The target is a DUF1883 domain-containing protein from Pedobacter.

Target sequence: MKTVTFSFDHPVAVKIFFNCTSDPQLKHDIKFLRSDEYGLLHIPIEGIPAGVWKLQLEWNYDDRDFCMERIIELPSQGL

Starting binder sequence: GPRKVKFSDEQWDELERILGERLRRKGLLEKRPEIFVSVKDNYVEFEDGDNMTVIVLTPEEARKVLEIYRQN

This is the structural model for those sequences.
Amino acid sequence: MKTVTFSFDHPVAVKIFFNCTSDPQLKHDIKFLRSDEYGLLHIPIEGIPAGVWKLQLEWNYDDRDFCMERIIELPSQGL
Amino acid sequence: GPRKVKFSDEQWDELERILGERLRRKGLLEKRPEIFVSVKDNYVEFEDGDNMTVIVLTPEEARKVLEIYRQN
Repeated sequence: MKTVTFSFDHPVAVKIFFNCTSDPQLKHDIKFLRSDEYGLLHIPIEGIPAGVWKLQLEWNYDDRDFCMERIIELPSQGL
Repeated sequence: GPRKVKFSDEQWDELERILGERLRRKGLLEKRPEIFVSVKDNYVEFEDGDNMTVIVLTPEEARKVLEIYRQN
């Protein structure tokens, strides 16, 4: 299974925005995911079209709101 | 996107004094990956290829880590 992995130093519940920057006609997607108890977050990428995607992660910890961005290139997922 | 930097050995020593065990638990002291510090949201990212580790900082920790980061 293909995933994008983030390791936090605390357990986290994350809201993730997916926006394809290489093809603006593709609709954005939003996922709500939770890490394991060690802070390891696996983001499933099955069914997401190939392209260059901006992932924006939002989470809250200790009553503070956080946001980070990562640009990733997703390959074709079929054979 | 965010500007990632590689810390020197001296900068890693300073970072260890601030974050200590948190770096050790994630194997970051051995790997010494590239670093990005978020000024707005007080976290630091460590990027080693496809692996991303995120450590959330207190405001005091963020100030100290940012001082190191700005040396680059």

All structures and outcomes here come from prediction rather than measurement.

## Variant 1

The Y43H variant is predicted to bind about as well as the starting design, which remains the reference. Tyr43, on binder strand 3, rests against target Met68, whereas histidine only grazes target Cys67 and Met68. The full tyrosine contact appears dispensable.

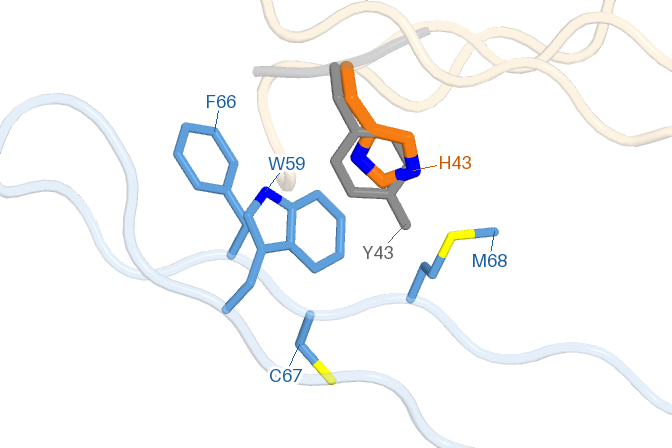
Y43H near target Trp59, Phe66, Cys67 and Met68, with the old side chain gray, the new one orange and target residues blue. Only one of the repeated predictions is pictured each time, with dashes for its possible hydrogen bonds; the description keeps to bonds found in a majority of the models.

## Variant 2

For T53E, the computed result is a loss in binding relative to the reference. Thr53, on binder strand 4, lies against target Ser7. The variant cannot be placed reliably, but glutamate may suit this strand less well than the β-branched threonine.

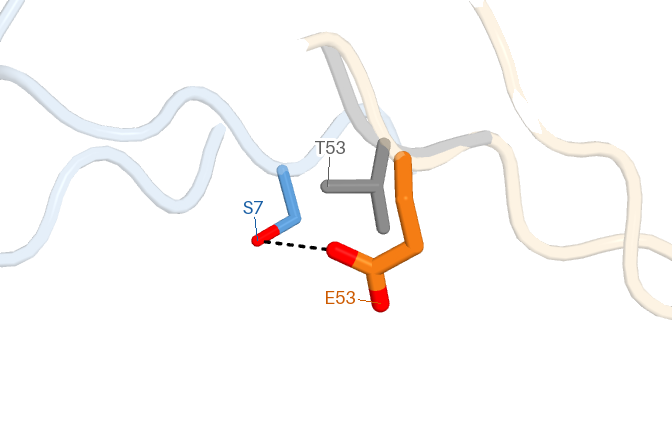
T53E beside target Ser7.

## Variant 3

Checked in silico, Y43R/E47Y/L57F looks like a downgrade. In the reference, binder Tyr43 contacts target Met68, binder Glu47 forms a salt bridge with target Arg70, and the backbone of binder loop residue Leu57 hydrogen-bonds to target Arg64. The variant has no dependable binding mode, and no single swap can be blamed.

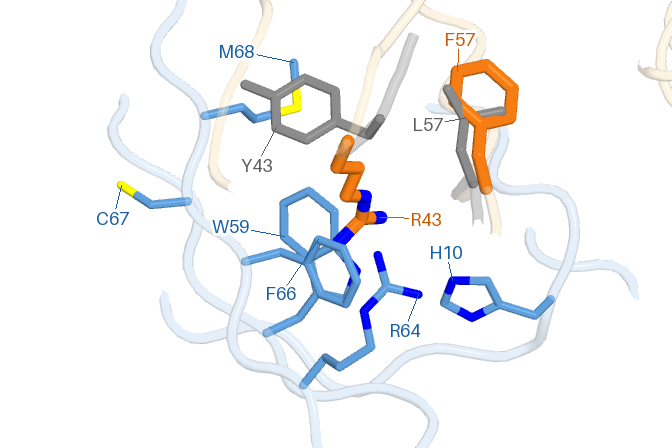
Y43R and L57F laid onto the reference pose, near target Arg64, Phe66 and Met68.

## Variant 4

The I35V/V56A/T58D variant is expected to match the reference in binding and is not kept. On binder strand 4, Ala56 retains valine's contacts with target Tyr61 and Phe66 but loses His10. Binder loop residue 58 gives up a marginal contact with target Arg64, while position 35, on strand 2, has no stable target contact either way. A smaller nonpolar residue seems tolerable at 56.

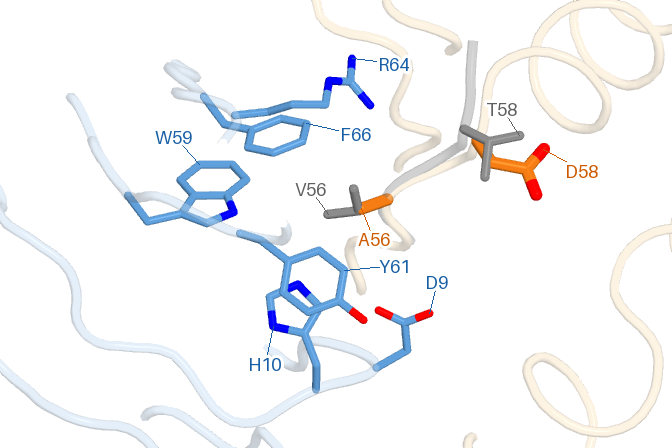
V56A and T58D with target His10, Tyr61, Arg64 and Phe66.

## Variant 5

Modelled binding for G49E/V54L/I55N falls below the reference. Binder Val54 pairs its backbone with target Ser7 and Asp9 and sets its side chain against target Phe8, Trp59 and Met68. Binder Ile55 touches target Asp9, and binder loop residue Gly49 skims target Arg70. The new contacts are uncertain, though losing β-branched residues may weaken the strand pairing.

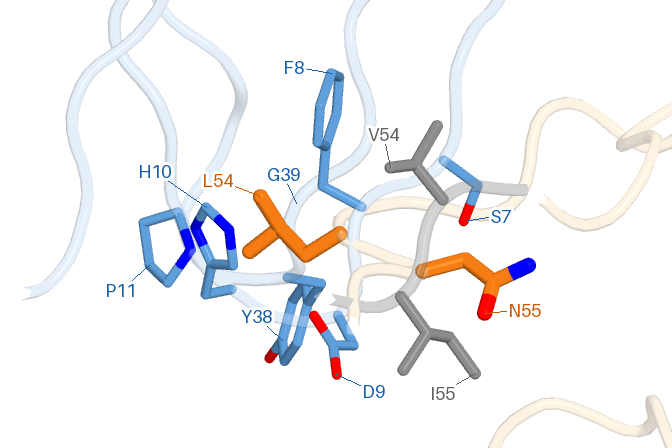
V54L and I55N laid onto the reference pose, near target Ser7, Phe8 and Asp9.

## Variant 6

In silico, Y43H/E47W/M52V looks like a large upgrade, and it becomes the reference. On binder strand 3, Trp47 replaces the salt bridge to target Arg70 with packing, plausibly a cation–π interaction, and His43 meets target Phe66 where tyrosine met Met68. On strand 4, Val52 loses methionine's contact with target Met68, keeps Phe6 and Arg70, and extends the backbone pairing from target Ser7 to Thr5.

Elsewhere, binder Asp41 gains hydrogen bonds to target Arg64 and Cys67, and binder Val54 leaves target Met68. Since Y43H alone is neutral, the gain probably involves one or both of the other swaps.

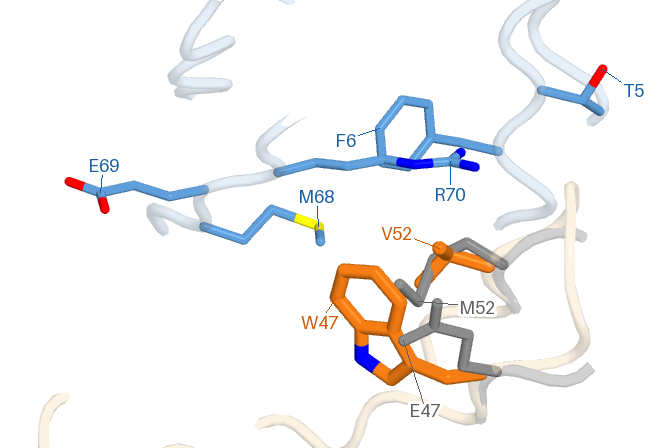
M52V and E47W with target Thr5, Phe6, Met68 and Arg70.

## Variant 7

The V52T/I55H/V56W variant is predicted to bind far worse than the reference. Along binder strand 4, Thr52 keeps its backbone pairing but loses target Arg70, His55 adds a hydrogen bond to target Asp9, and Trp56 loses target His10. The salt bridge from binder Arg22 to target Asp9 also disappears. New polar contacts, including one from binder Glu45 to target Arg70, apparently do not compensate.

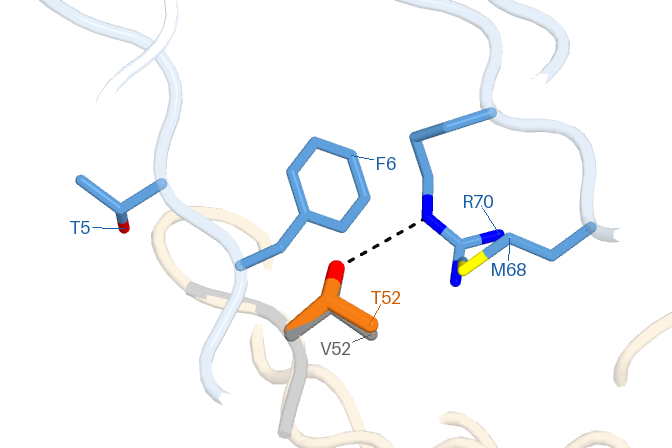
V52T with target Thr5, Phe6, Met68 and Arg70.

## Variant 8

For L66K, computed binding shows a gain, and this variant becomes the reference. Neither leucine nor lysine at this site on binder helix 3 steadily touches the target, so direct contacts do not explain the result. Elsewhere, binder Asn42 engages target Asp65 and Phe66 as binder Asp41 lets go of that region, and binder Asp50 pairs its backbone with target Thr5. The effect is presumably indirect.

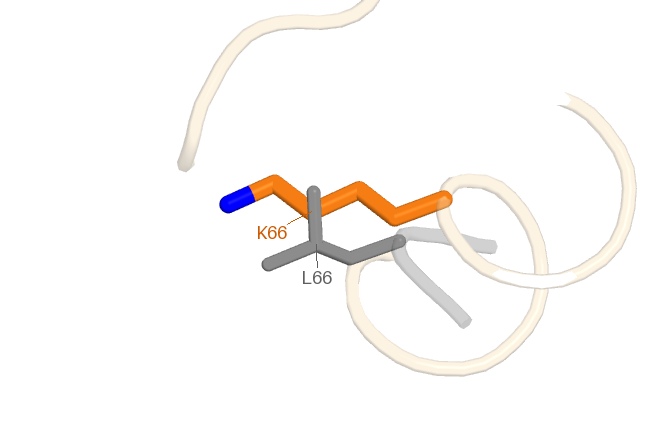
L66K, with no target residue near enough to draw.

## Variant 9

Modelled against the reference, N42G/D50Q/V56K looks like a large downgrade. The swaps alter the binder loop residues that hold target Asp65, Phe66 and Thr5, and put a charge where binder Val56 meets target His10, Tyr61 and Phe66. Lysine may suit that aromatic patch poorly, but no trustworthy complex emerges to show it.

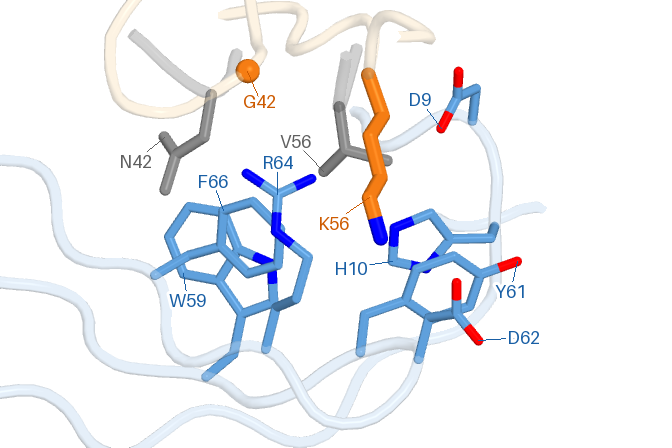
V56K and N42G with target His10, Tyr61 and Phe66.

## Variant 10

The I55R variant is expected to bind far worse than the reference. Ile55, on binder strand 4, rests on target Asp9. Although arginine could in principle pair with that acid, the variant's placement becomes uncertain. Isoleucine's preference for strands may matter more than a complementary charge.

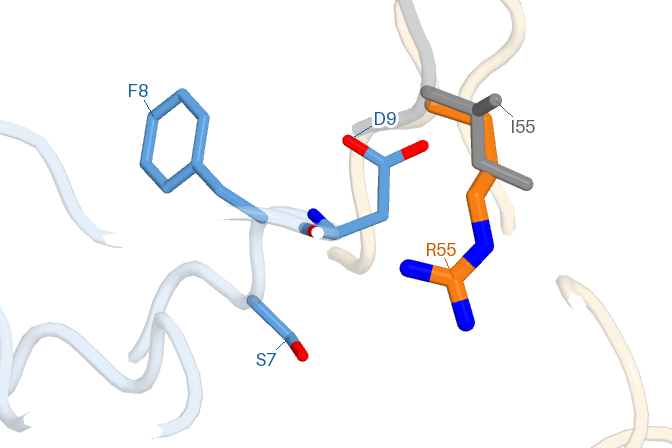
I55R beside target Ser7, Phe8 and Asp9.

## Variant 11

For H43N, the predicted result is a large loss in binding. His43, on binder strand 3, only brushes target Cys67 and Met68 in the reference, and the variant cannot be positioned with confidence. These light contacts do not account for the loss, although the tolerance of both tyrosine and histidine suggests that a ring helps here.

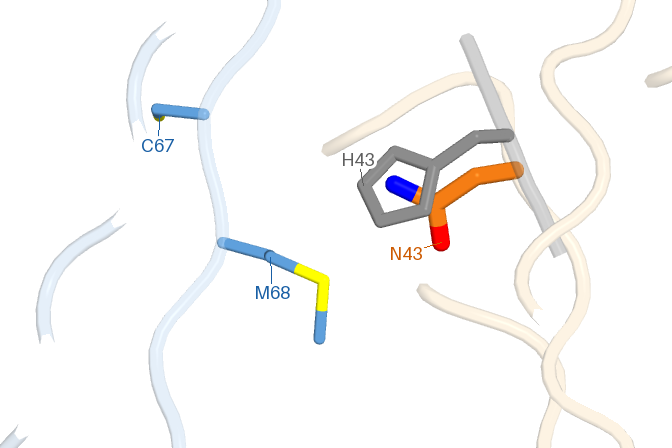
H43N laid onto the reference pose, beside target Cys67 and Met68.

## Variant 12

Checked in silico, R22Y looks like a severe downgrade. Arg22 reaches from binder helix 2 to form a salt bridge with target Asp9. Tyrosine still touches that residue but cannot match its charge, and binder Lys26 loses its hydrogen bond to the target Phe8 backbone. The charge pair therefore appears important.

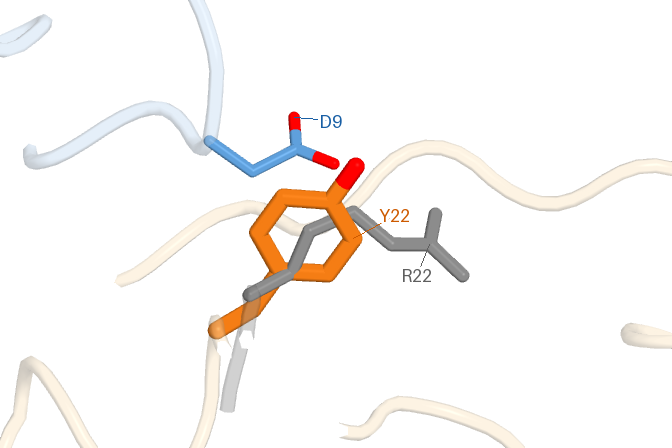
R22Y beside target Asp9.

## Variant 13

The K26D/N42W/W47Q variant is predicted to bind far worse than the reference. On binder helix 2, Asp26 loses lysine's hydrogen bonds to target Ser7 and Phe8, consistent with a carboxylate being unable to donate them. Binder Trp42 leaves target Asp65 and Phe66, and binder Gln47 hardly reaches target Arg70. The binder also shifts, breaking its Arg22 salt bridge to target Asp9. The swaps' contributions cannot be separated.

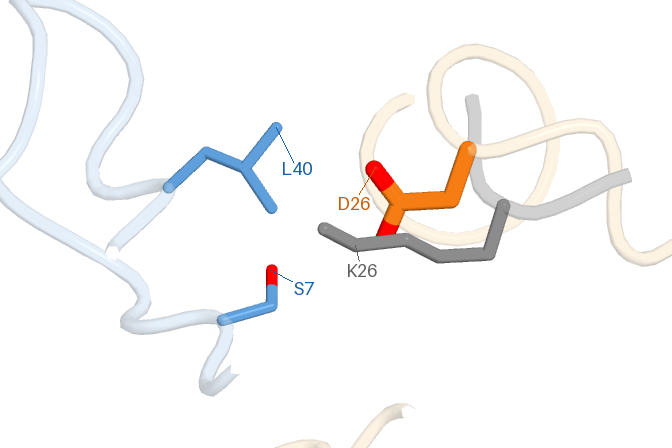
K26D near target Ser7 and Leu40, with the reference binder laid onto the new pose.

## Variant 14

Computed binding for D50I/V52L/L57F falls far below the reference. Binder positions 50 and 52 both lose backbone pairing with target Thr5, although Leu52 adds contact with target Met68. Binder Phe57 keeps the backbone bond to target Arg64. The shorter pairing and the loss of binder Arg22's salt bridge may outweigh the extra packing.

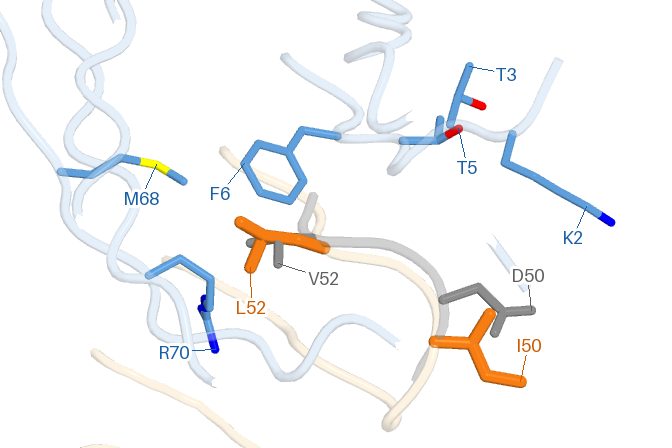
V52L and D50I with target Thr5, Phe6, Met68 and Arg70.

## Variant 15

In silico, N42E/D50E/V56T looks like a large downgrade. Binder Glu42 trades target Asp65 and Phe66 for a salt bridge with target Arg64, and binder Thr56 hydrogen-bonds to target His10 where valine packed against it. Meanwhile, binder residues 50 to 52 lose hydrogen bonds to target Thr5. Fraying at this end of the strand may cost more than the new bonds return.

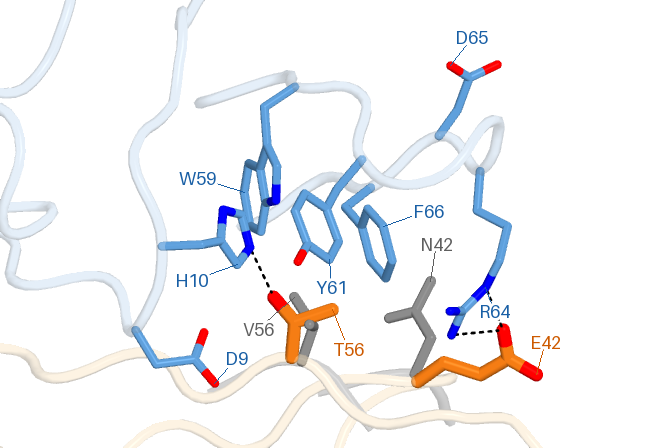
V56T and N42E with target His10, Arg64, Asp65 and Phe66.

## Variant 16

The V54F variant is expected to bind far worse than the reference. Binder Val54 sits in the paired strand, facing target Phe8 and Trp59. The variant yields no reliable arrangement, plausibly because a phenyl ring cannot fit there while the backbones stay paired.

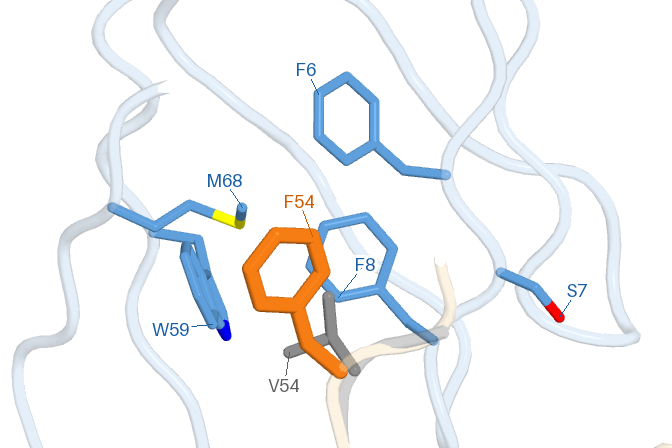
V54F laid onto the reference pose, among target Phe6, Phe8, Trp59 and Met68.

## Variant 17

For D50Y, modelled binding shows a loss relative to the reference. This binder loop residue exchanges its backbone bonds to target Thr5 for one to target Arg70, which binder Gly49 releases. Because these are backbone contacts, aspartate may act by shaping the loop.

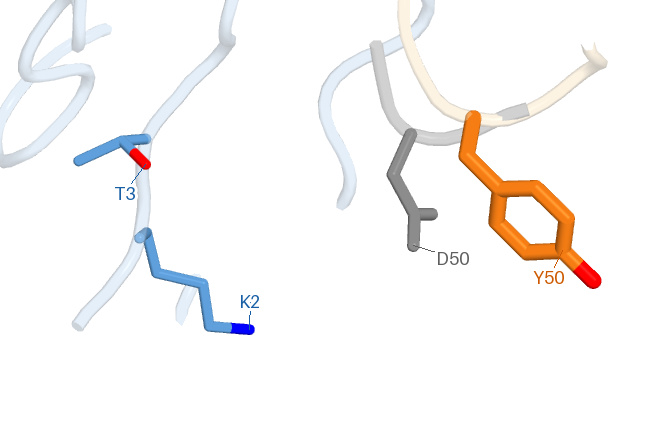
D50Y near target Lys2 and Thr3.

## Variant 18

Checked computationally, F36D/D50N/V54A looks like a downgrade. The backbone of binder Asn50 switches from target Thr5 to Arg70. Binder Ala54 keeps valine's pairing and packing and adds target Met68. Position 36, on binder strand 2, has no stable target contact before or after. The resemblance to D50Y points to the loop, but the other swaps may contribute.

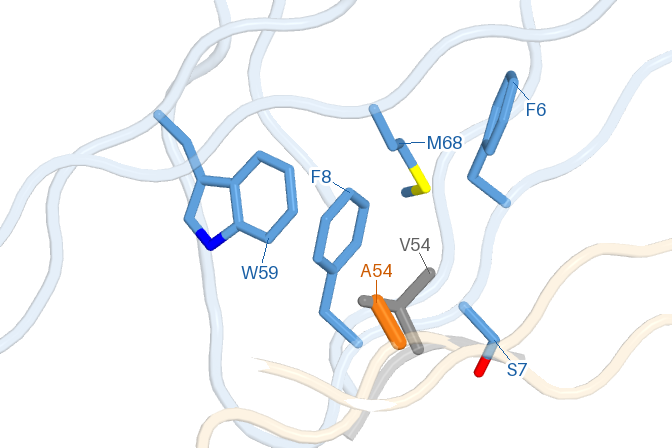
V54A with target Phe8, Trp59 and Met68.

## Final design and target preferences

The best design is variant 8, which carries Y43H/E47W/M52V/L66K. It is predicted to bind far better than the start, and its interface is modelled with confidence.

Final binder sequence: GPRKVKFSDEQWDELERILGERLRRKGLLEKRPEIFVSVKDNHVEFWDGDNVTVIVLTPEEARKVKEIYRQN

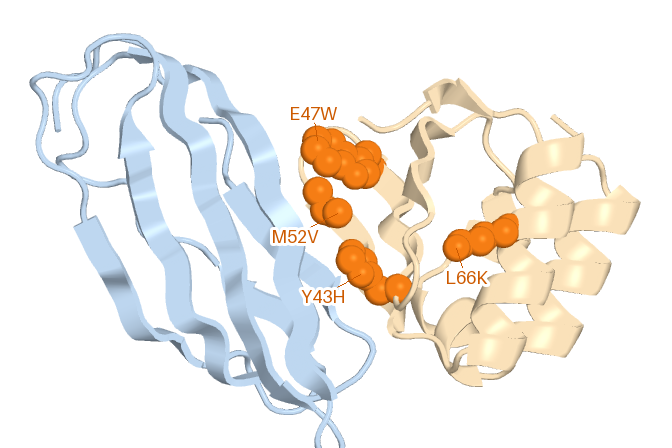
The final complex, with the target pale blue, the binder pale orange and side chains that differ from the start as orange spheres.

The predictions favor a binder strand and adjoining loop that hydrogen-bond along the target from Thr5 to Asp9. On the binder, this goes with Asp50 followed by β-branched residues at 52 to 55, with valine at 52 and 54 facing target Phe6, Phe8 and Trp59. A small nonpolar residue at binder position 56 suits target Tyr61 and Phe66.

Around this strand, the favored binder has Arg22 paired with target Asp9, Lys26 donating hydrogen bonds to target Ser7 and Phe8, Asn42 beside target Asp65 and Phe66, and Trp47 against target Arg70. It also keeps a ring at 43 and, away from the interface, lysine at 66. Support for binder positions 26, 42, 47, 52 and 56 comes only from combined swaps.

The predictions disfavor a bulky residue at binder position 54, long charged residues at 53 or 55, and loss of the charge at 22. Changes that release target Thr5 also fare poorly, even when they add contacts elsewhere.